# Fitting a minibinder to a bacterial DUF2147 protein

Our target was a bacterial protein containing a DUF2147 domain.

Target sequence: MLVKHLIRTTAALAFATATLPAFAATDTPVGKWKTIDDTTHEVKSVVEITDNGGVLEGKVLQVLKPTPGAAKDANGHLICAKCDGERKNKPIEGMTILWGLKKDDDVWSGGQILDPSKGKIYKVTLKLVDGGKKLDVHGYIGISLIGRSQEWVRDE

The site combined strand residues Asp115, Lys120, Gly147 and Arg148 with several loops. These contributed a polar run from Asp37 to Thr40, Pro68, Lys118, and the hydrophobic Ile141, Ile143, Leu145 and Ile146.

We began with a helical minibinder of 64 residues.

Starting sequence: DEEEEISELEDEAMDLLAEYAEKNSLKETIKLIKRFNELKKKYKKMGDPIQGLKKFIEEIKKLL

Predicted starting complex, target first:
């Protein structure tokens, strides 16, 4: 059933009360995010965050600007050569690099993030900023004060 | 790659800070975090961010 009937043609202003559909999505980290090179401001990768029963996970959808000298398999796919365990030498595209996050007030916490260029896992928190257009990704070791943050930008 | 070396040195500094925090008070640990940030800012302004990170790593290793 088409909903075009929500738009009345009777003298309605061209500027109707159209709501921006993205506003409902701005309350959640779920969606696609661009990671940004701090120096060049180029997009390095796209990560998709999904919600499975209140627990967030994030997968690398695409690597757009690999680090120079990044390891590849025989088919030319970028791999996590420095990862441990089950991730060692696995393709980075499709890899879950963010997991275990649960919402606590305005922050998602309790999770971990992998840097696949190093194979290093950090504790992580996420916070929506700039009206939900950006994501503050704070990786830390031990206590949250011992860490660093990156901003991801929604991939729209 | 300079960005990769900076990132590796930041990781080393954070690992050392975490080790320090296990044995020392939060107040003392915050002082070192402030020192770390101060050195990063100073040496980034000087165009030598790697040296600032190395200097902090040297300083904190003496405290461990």
């Amino acid at each position: 059933m088409l909903v075009k009937h929500l738009i009345r043609t009777t003298a309605a202003l061209a500027f109707a009360t159209a709501t921006l559909p993205a506003f409902a999505a701005t309350d959640t980290p779920v969606g696609k995010w661009k990671t940004i090179d701090d120096t060049t401001h180029e997009v390095k990768s796209v990560v998709e965050i999904t919600d499975n029963g209140g627990v967030l996970e994030g997968k690398v959808l695409q690597v757009l600007k690999p680090t120079p000298g990044a390891a590849k398999d025989a088919n030319g796919h970028l791999i996590c050569a420095k990862c441990d365990g089950e991730r060692k030498n696995k393709p980075i595209e499709g890899m879950t690099i963010l997991w275990g996050l649960k919402k606590d007030d305005d922050v998602w916490s309790g999770g971990q993030i992998l840097d696949p260029s190093k194979g290093k896992i950090y504790k992580v928190t996420l916070k929506l900023v700039d009206g939900g257009k950006k994501l503050d990704v704070h990786g830390y070791i031990g206590i949250s004060l011992i860490g660093r943050s990156q901003e991801w930008v929604r991939d729209e | 790659d300079e960005e990769e070396e900076i990132s590796e040195l930041e990781d080393e500094a954070m690992d050392l800070l975490a080790e320090y925090a296990e044995k020392n008070s939060l107040k003392e640990t915050i002082k070192l975090i402030k020192r770390f940030n101060e050195l990063k800012k100073k040496y980034k302004k000087m165009g030598d961010p790697i040296q600032g990170l190395k200097k902090f790593i040297e300083e904190i290793k003496k405290l461990l």

Each mutant was made from the best design so far, the parent, and compared with it. All structures and binding effects were model predictions, and experiments might show otherwise.

## E3A and S7N

In the binder's first helix, Glu3 formed a salt bridge with target Lys44 but lay near the like-charged Asp37. Ser7 hydrogen-bonded to Lys118.

The mutant was predicted to bind better and became the parent. Asn7 hydrogen-bonded to target Asp37, Thr39 and Arg148, while Ala3 only grazed the threonines. An amide both donates and accepts hydrogen bonds, which probably suited this mixed patch, though relief of charge repulsion may also have helped.

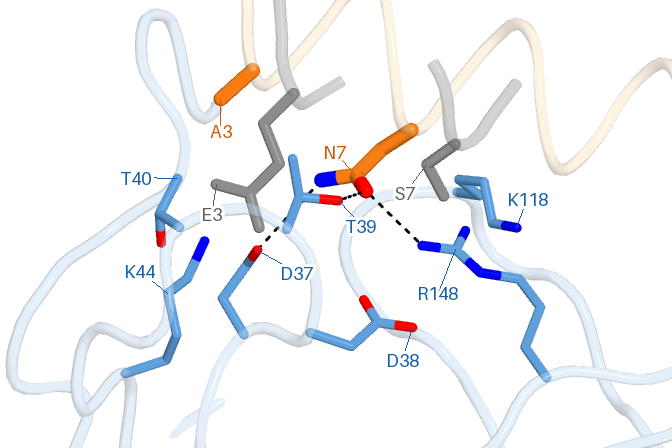
S7N and E3A near target Asp37, Thr39, Lys44, Lys118 and Arg148, with old side chains gray, new ones orange and target residues blue. Each close-up shows one of several predicted models, with close polar atoms joined by dashes; the text goes by what most predictions agree on, which may be fewer bonds.

## M14I and D15E

Further along that helix, Met14 lay against target Tyr122, Ile141, Ile146, Gly147 and Arg148. Asp15 paired with Lys120.

Predicted binding was essentially unchanged, so the parent stayed. Ile14 kept its hydrophobic neighbors apart from Tyr122, and Glu15 kept the salt bridge. Both apparently did much the same job as before.

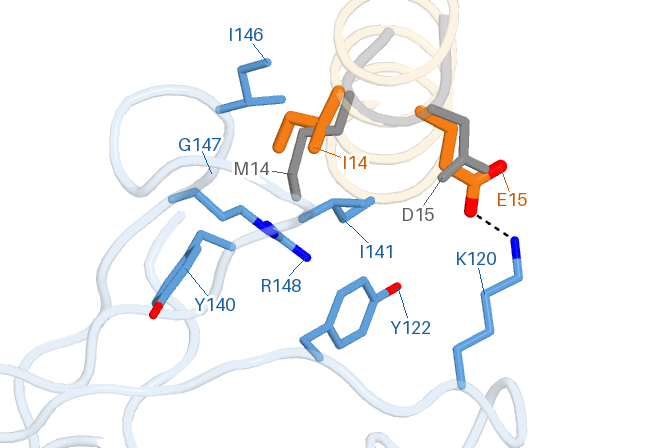
M14I and D15E beside target Lys120, Tyr122, Ile141 and Ile146.

## E4D, L17Y and I33T

Binder Glu4 brushed target Thr67 and Pro68. Leu17 rested on Ile146, and Ile33, in the second helix, on Leu145.

The calculation strongly disfavored this mutant and could not place it reliably. A bulky ring at 17 or a polar group at 33 might have disturbed the hydrophobic patch.

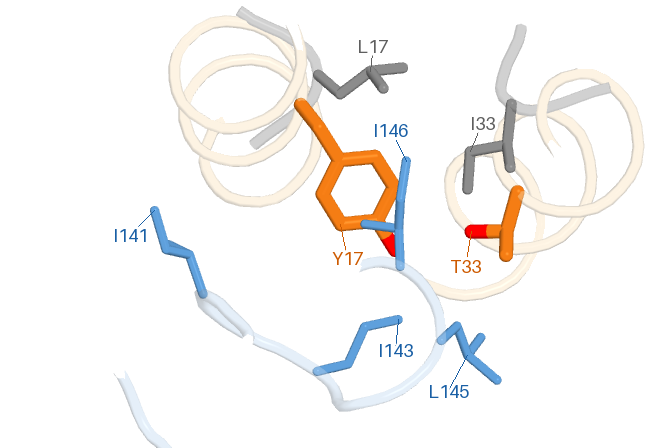
I33T and L17Y near target Leu145 and Ile146.

## E4D, D11E and M14Q

Binder Asp11 formed salt bridges with target Lys118 and Arg148, close to Asp115. It changed together with the peripheral Glu4 and with Met14, which covered Ile141 and Ile146.

The modelled interface deteriorated sharply. Glu11 hydrogen-bonded to Tyr122 but made neither salt bridge, and binder Glu10 lost its own to Arg148. Gln14 bonded to the Gly147 backbone but left Ile141. The new hydrogen bonds seemed poor compensation for the lost charge pairing and hydrophobic contact.

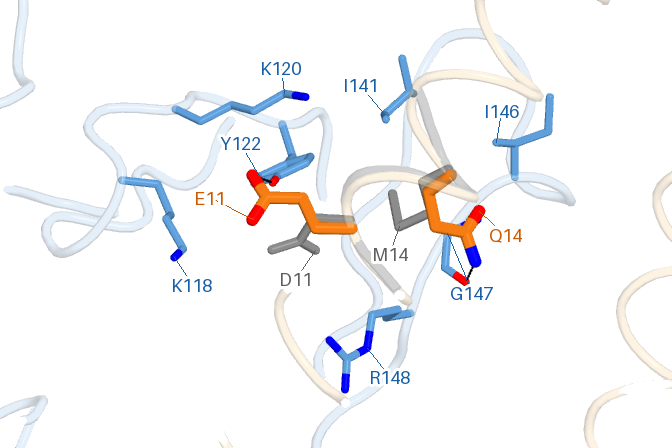
M14Q and D11E among target Lys118, Tyr122, Ile141, Gly147 and Arg148.

## N7W, E10S and M14W

Binder Asn7, Glu10 and Met14 all met target Arg148, through hydrogen bonding, a salt bridge and packing, respectively.

We got a mutant expected to be a far weaker binder, with no dependable bound structure. The tryptophans may have been too large, and Asn7's polar network could not have been preserved.

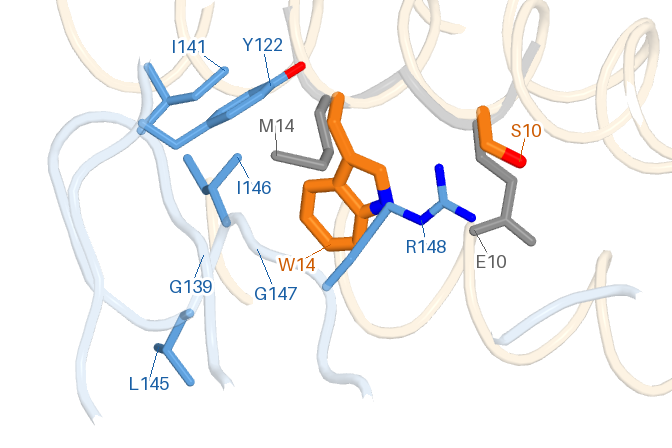
M14W and E10S overlaid on the parent's pose, near target Ile141, Ile146 and Arg148.

## L26Q and I30L

In the second helix, Leu26 just reached target Ile143, and Ile30 sat against Leu145.

This pair was expected to hurt binding. Gln26 had no lasting contact and Leu30 only skimmed Leu145. Binder Lys40 gained a hydrogen bond to the Gly147 backbone, but thinner coverage of the hydrophobic loop probably mattered more.

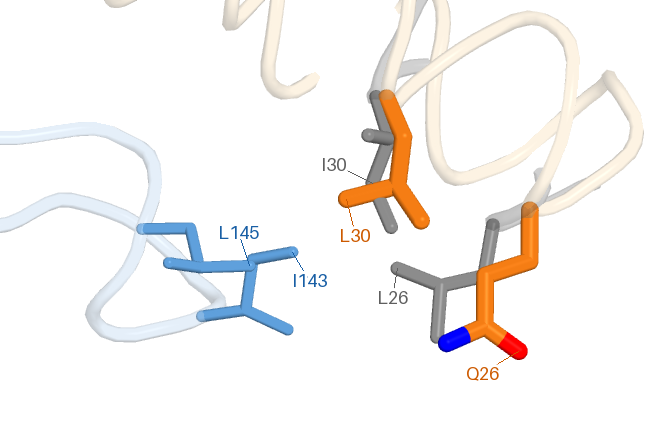
I30L and L26Q beside target Ile143 and Leu145.

## N7D, L32A and K41R

Binder Asn7 linked target Asp37, Thr39 and Arg148, whereas Leu32 and Lys41 had no regular partner on the target.

The calculation showed no clear preference, and we kept the parent. Asp7 made salt bridges with Lys118 and Arg148 but approached the negative Asp38, while binder Ile30 slipped off Leu145. Gains and losses may have cancelled.

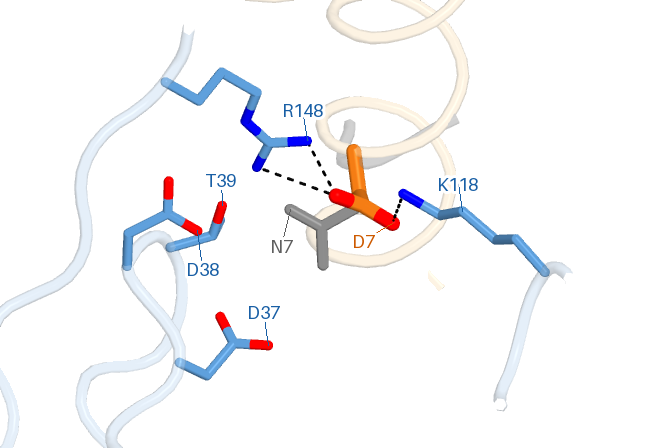
N7D among target Asp37, Asp38, Thr39, Lys118 and Arg148.

## D1N and E4I

At the binder's amino terminus, Asp1 and Glu4 both made glancing contact with target Pro68.

Predicted binding hardly moved. Ile4 settled against Pro68 and Asn1 drifted away, suggesting that this edge contributed little.

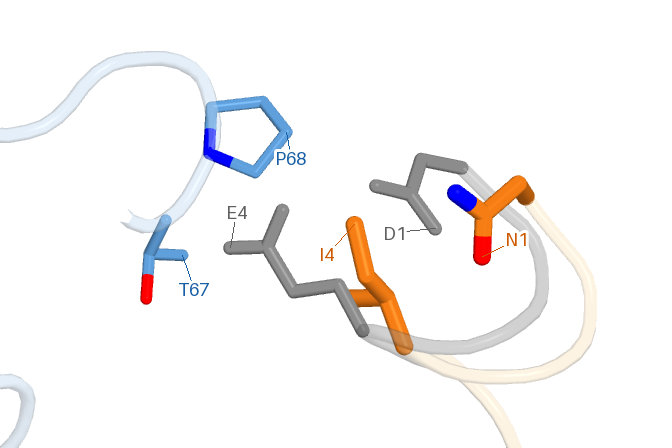
E4I and D1N near target Thr67 and Pro68.

## N7Q, A18Q and A21F

Here Asn7, with its hydrogen-bond network, changed alongside two first-helix alanines. Ala18 lay on target Ile141, and Ala21 lightly touched Ile146.

The mutant was predicted to bind worse. Gln18 stayed on Ile141 and Phe21 reached Ile143, but Gln7 traded the original hydrogen bonds for one to Asp115. Its extra length may have spoiled the fit, although the other substitutions could share the blame.

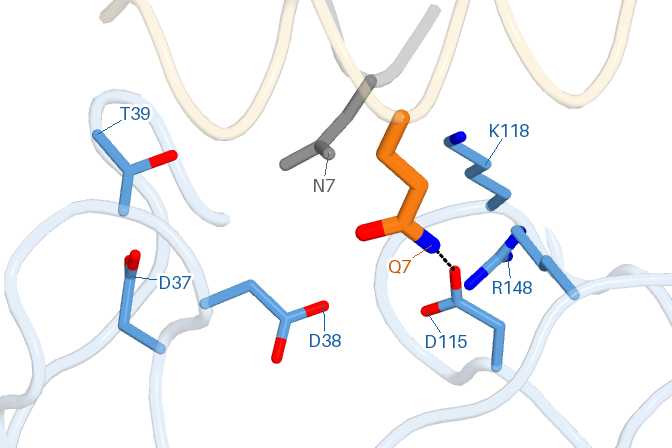
N7Q near target Asp37, Thr39, Asp115 and Arg148.

## L17P and A18M

These neighbors in the first helix faced target isoleucines, Leu17 meeting Ile146 and Ala18 meeting Ile141.

Binding was predicted to be much worse, and no trustworthy complex emerged. Proline lacks the backbone hydrogen a helix needs, and methionine may have crowded Ile141.

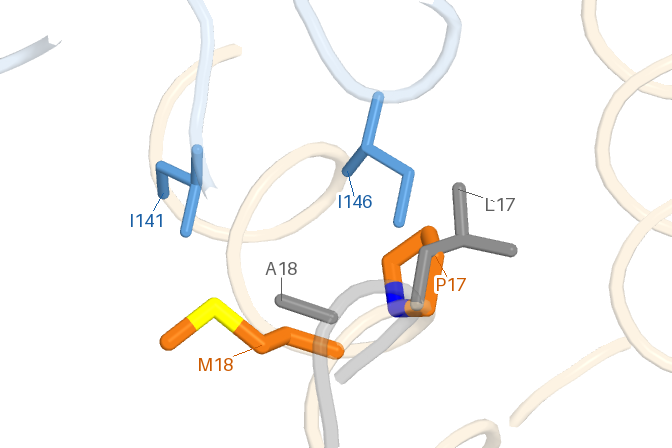
A18M and L17P beside target Ile141 and Ile146.

## L17F, A18V and L26Y

The same pair, over target Ile146 and Ile141, now changed along with Leu26 at the edge of Ile143.

The calculation heavily disfavored the combination and left its position uncertain. Every new side chain was larger, so added hydrophobic surface may have come at the cost of fit.

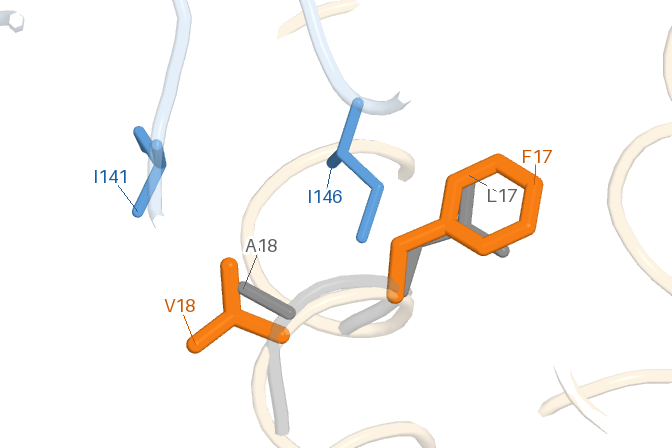
A18V and L17F beside target Ile141 and Ile146.

## D1W, D11L and I33M

Binder Asp1 grazed target Pro68, Asp11 bridged Lys118 and Arg148, and Ile33 leaned on Leu145.

These substitutions were expected to hurt severely, and the docking became unreliable. Leucine cannot pair with positive charges, making position 11 a plausible cause, though not an isolated one.

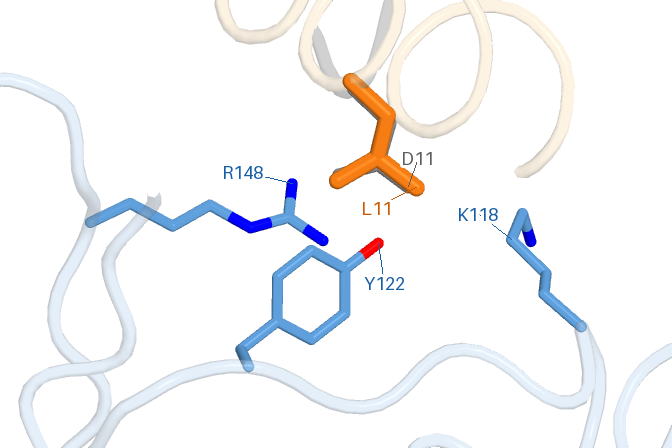
D11L among target Lys118, Tyr122 and Arg148.

## D15E and Q51E

Binder Asp15 paired with target Lys120, while Gln51, in the third helix, made no steady contact.

The modelled interface was about as good as before, and the parent remained. Glu15 again held the salt bridge, so either acid seemed adequate.

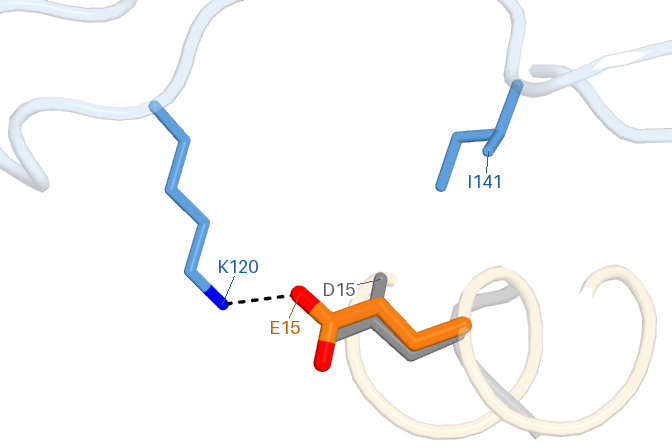
D15E near target Lys120 and Ile141.

## E10I, M14I and K55I

Binder Glu10 lay along target Arg148 and formed a salt bridge with it. Met14 covered the adjoining hydrophobic surface, and Lys55 was off the interface.

The calculation favored this mutant, and it became the parent. Ile10 rested against Arg148 without the charge pair, Ile14 contacted Ile141, Ile146, Gly147 and Arg148, and Ile55 stayed clear of the target. Because M14I had earlier appeared in a neutral mutant, packing against arginine's hydrocarbon stem at position 10 was a possible explanation, but it was never tested alone.

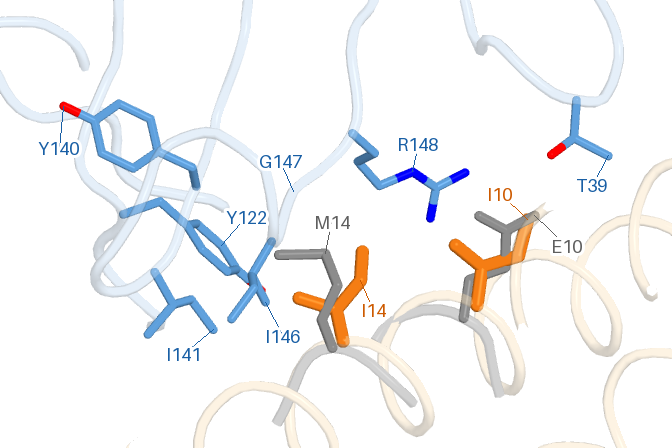
M14I and E10I near target Ile141, Ile146, Gly147 and Arg148.

## D11P, A18L and L26I

In the new parent, Asp11 still bridged target Lys118 and Arg148, Ala18 met Ile141, and Leu26 brushed Ile143.

A far weaker binder was expected, with no convincing placement. Proline removed the charge and probably distorted the helix, while Leu18 may have lacked room.

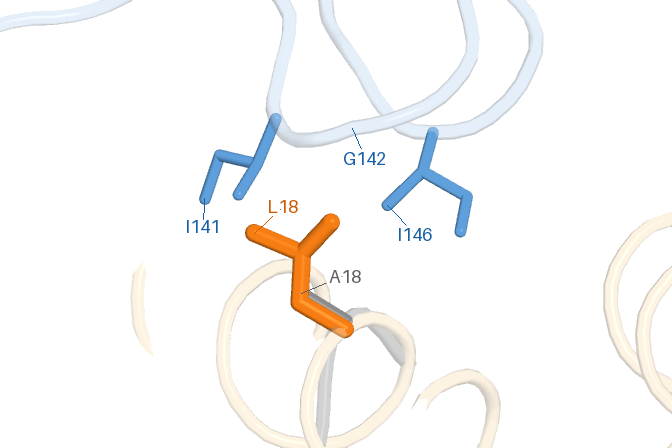
A18L overlaid on the parent's pose, near target Ile141, Gly142 and Ile146.

## L17Q and A21L

Binder Leu17 sat firmly on target Ile146, which Ala21 only just reached.

Predicted binding stayed level, so neither substitution was kept. Gln17 retained the contact, and Leu21 spanned Ile143 and Ile146. Better coverage at 21 may have offset a more polar residue at 17.

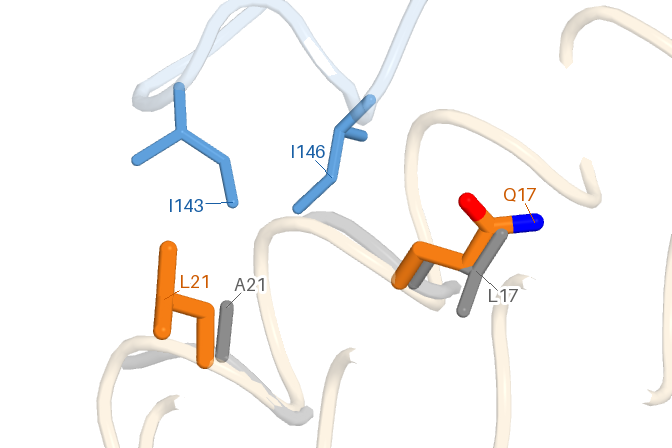
A21L and L17Q beside target Ile143 and Ile146.

## I14F and L26V

Binder Ile14 nestled against target Ile141, Ile146, Gly147 and Arg148, and Leu26 skirted Ile143.

The modelled interface deteriorated badly. Phe14 lost Ile141, and the shorter Val26 lost its contact. As with the glutamine mutant, a large drop accompanied position 14 leaving Ile141, suggesting that this contact mattered.

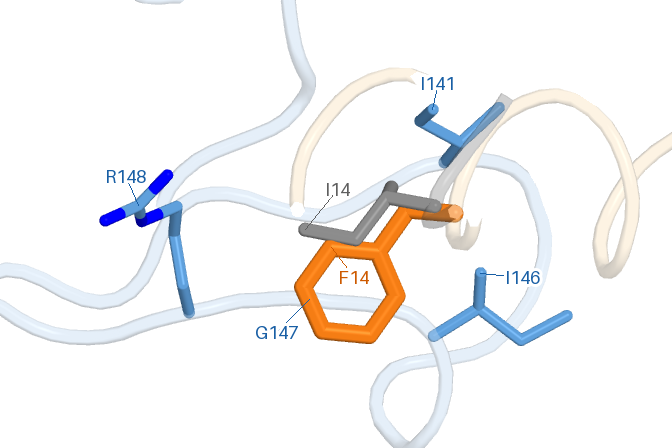
I14F among target Ile141, Ile146, Gly147 and Arg148.

## D15E, L17M and K42E

Binder Asp15 faced target Lys120 and Leu17 faced Ile146, while Lys42 had no consistent partner.

The calculation rated this mutant about equal to the parent, which we retained. Glu15 preserved the salt bridge, and flexible Met17 apparently stood in for leucine on Ile146.

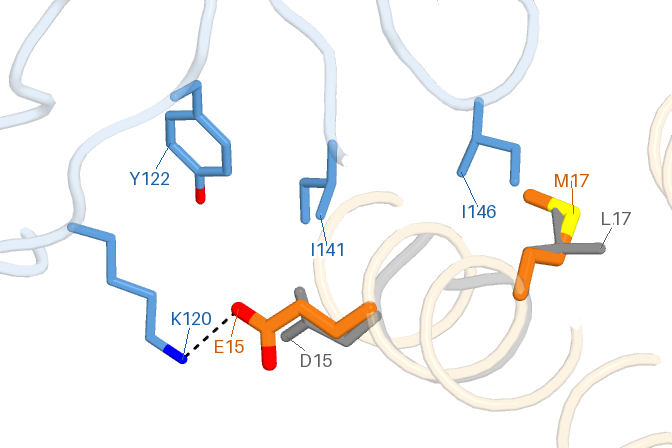
D15E and L17M near target Lys120 and Ile146.

## D1S, A21L and I33V

Binder Asp1 now had no stable target contact. Ala21 grazed target Ile146, and Ile33 touched Leu145 and Ile146.

This mutant was predicted to bind better, and we carried it forward. Leu21 covered Ile143 and Ile146, Val33 kept only Leu145, and Ser1 remained free. Binder Leu26 also closed onto Ile143, and Glu4 onto Pro68. Fuller coverage of Ile143 was a likely contributor, though the substitutions were not separated.

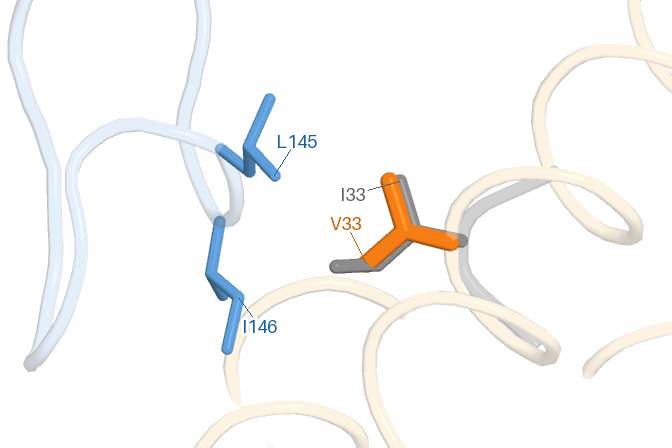
I33V beside target Leu145 and Ile146.

## What this target wants

That last mutant was the best design, combining D1S, E3A, S7N, E10I, M14I, A21L, I33V and K55I. It was predicted to bind far better than the start, with a confidently modelled interface.

Final sequence: SEAEEINELIDEAIDLLAEYLEKNSLKETIKLVKRFNELKKKYKKMGDPIQGLKIFIEEIKKLL

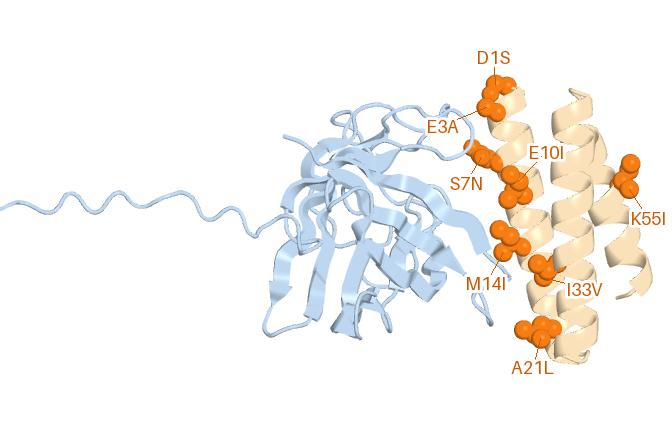
The final complex, with the target pale blue, the binder pale orange and side chains differing from the start as orange spheres.

At the polar end of the site, the predictions favored a short polar side chain at binder position 7, with asparagine linking target Asp37, Thr39 and Arg148. They favored keeping Asp11 between Lys118 and Arg148, and accepted either acid at 15 opposite Lys120. Position 10 could meet Arg148 with a hydrophobic side chain.

Over the target's hydrophobic loop, they favored aliphatic residues: isoleucine or methionine at 14, leucine or methionine at 17, alanine at 18 and leucine at 21. From the second helix, Leu26 covered Ile143, while Ile30 and Val33 covered Leu145.

The changes to avoid, judging from mutants that all carried several substitutions, were prolines in the first helix, aromatic rings at 14 or 17, glutamine at 14, anything larger than alanine at 18, and replacement of Asp11 or Leu26.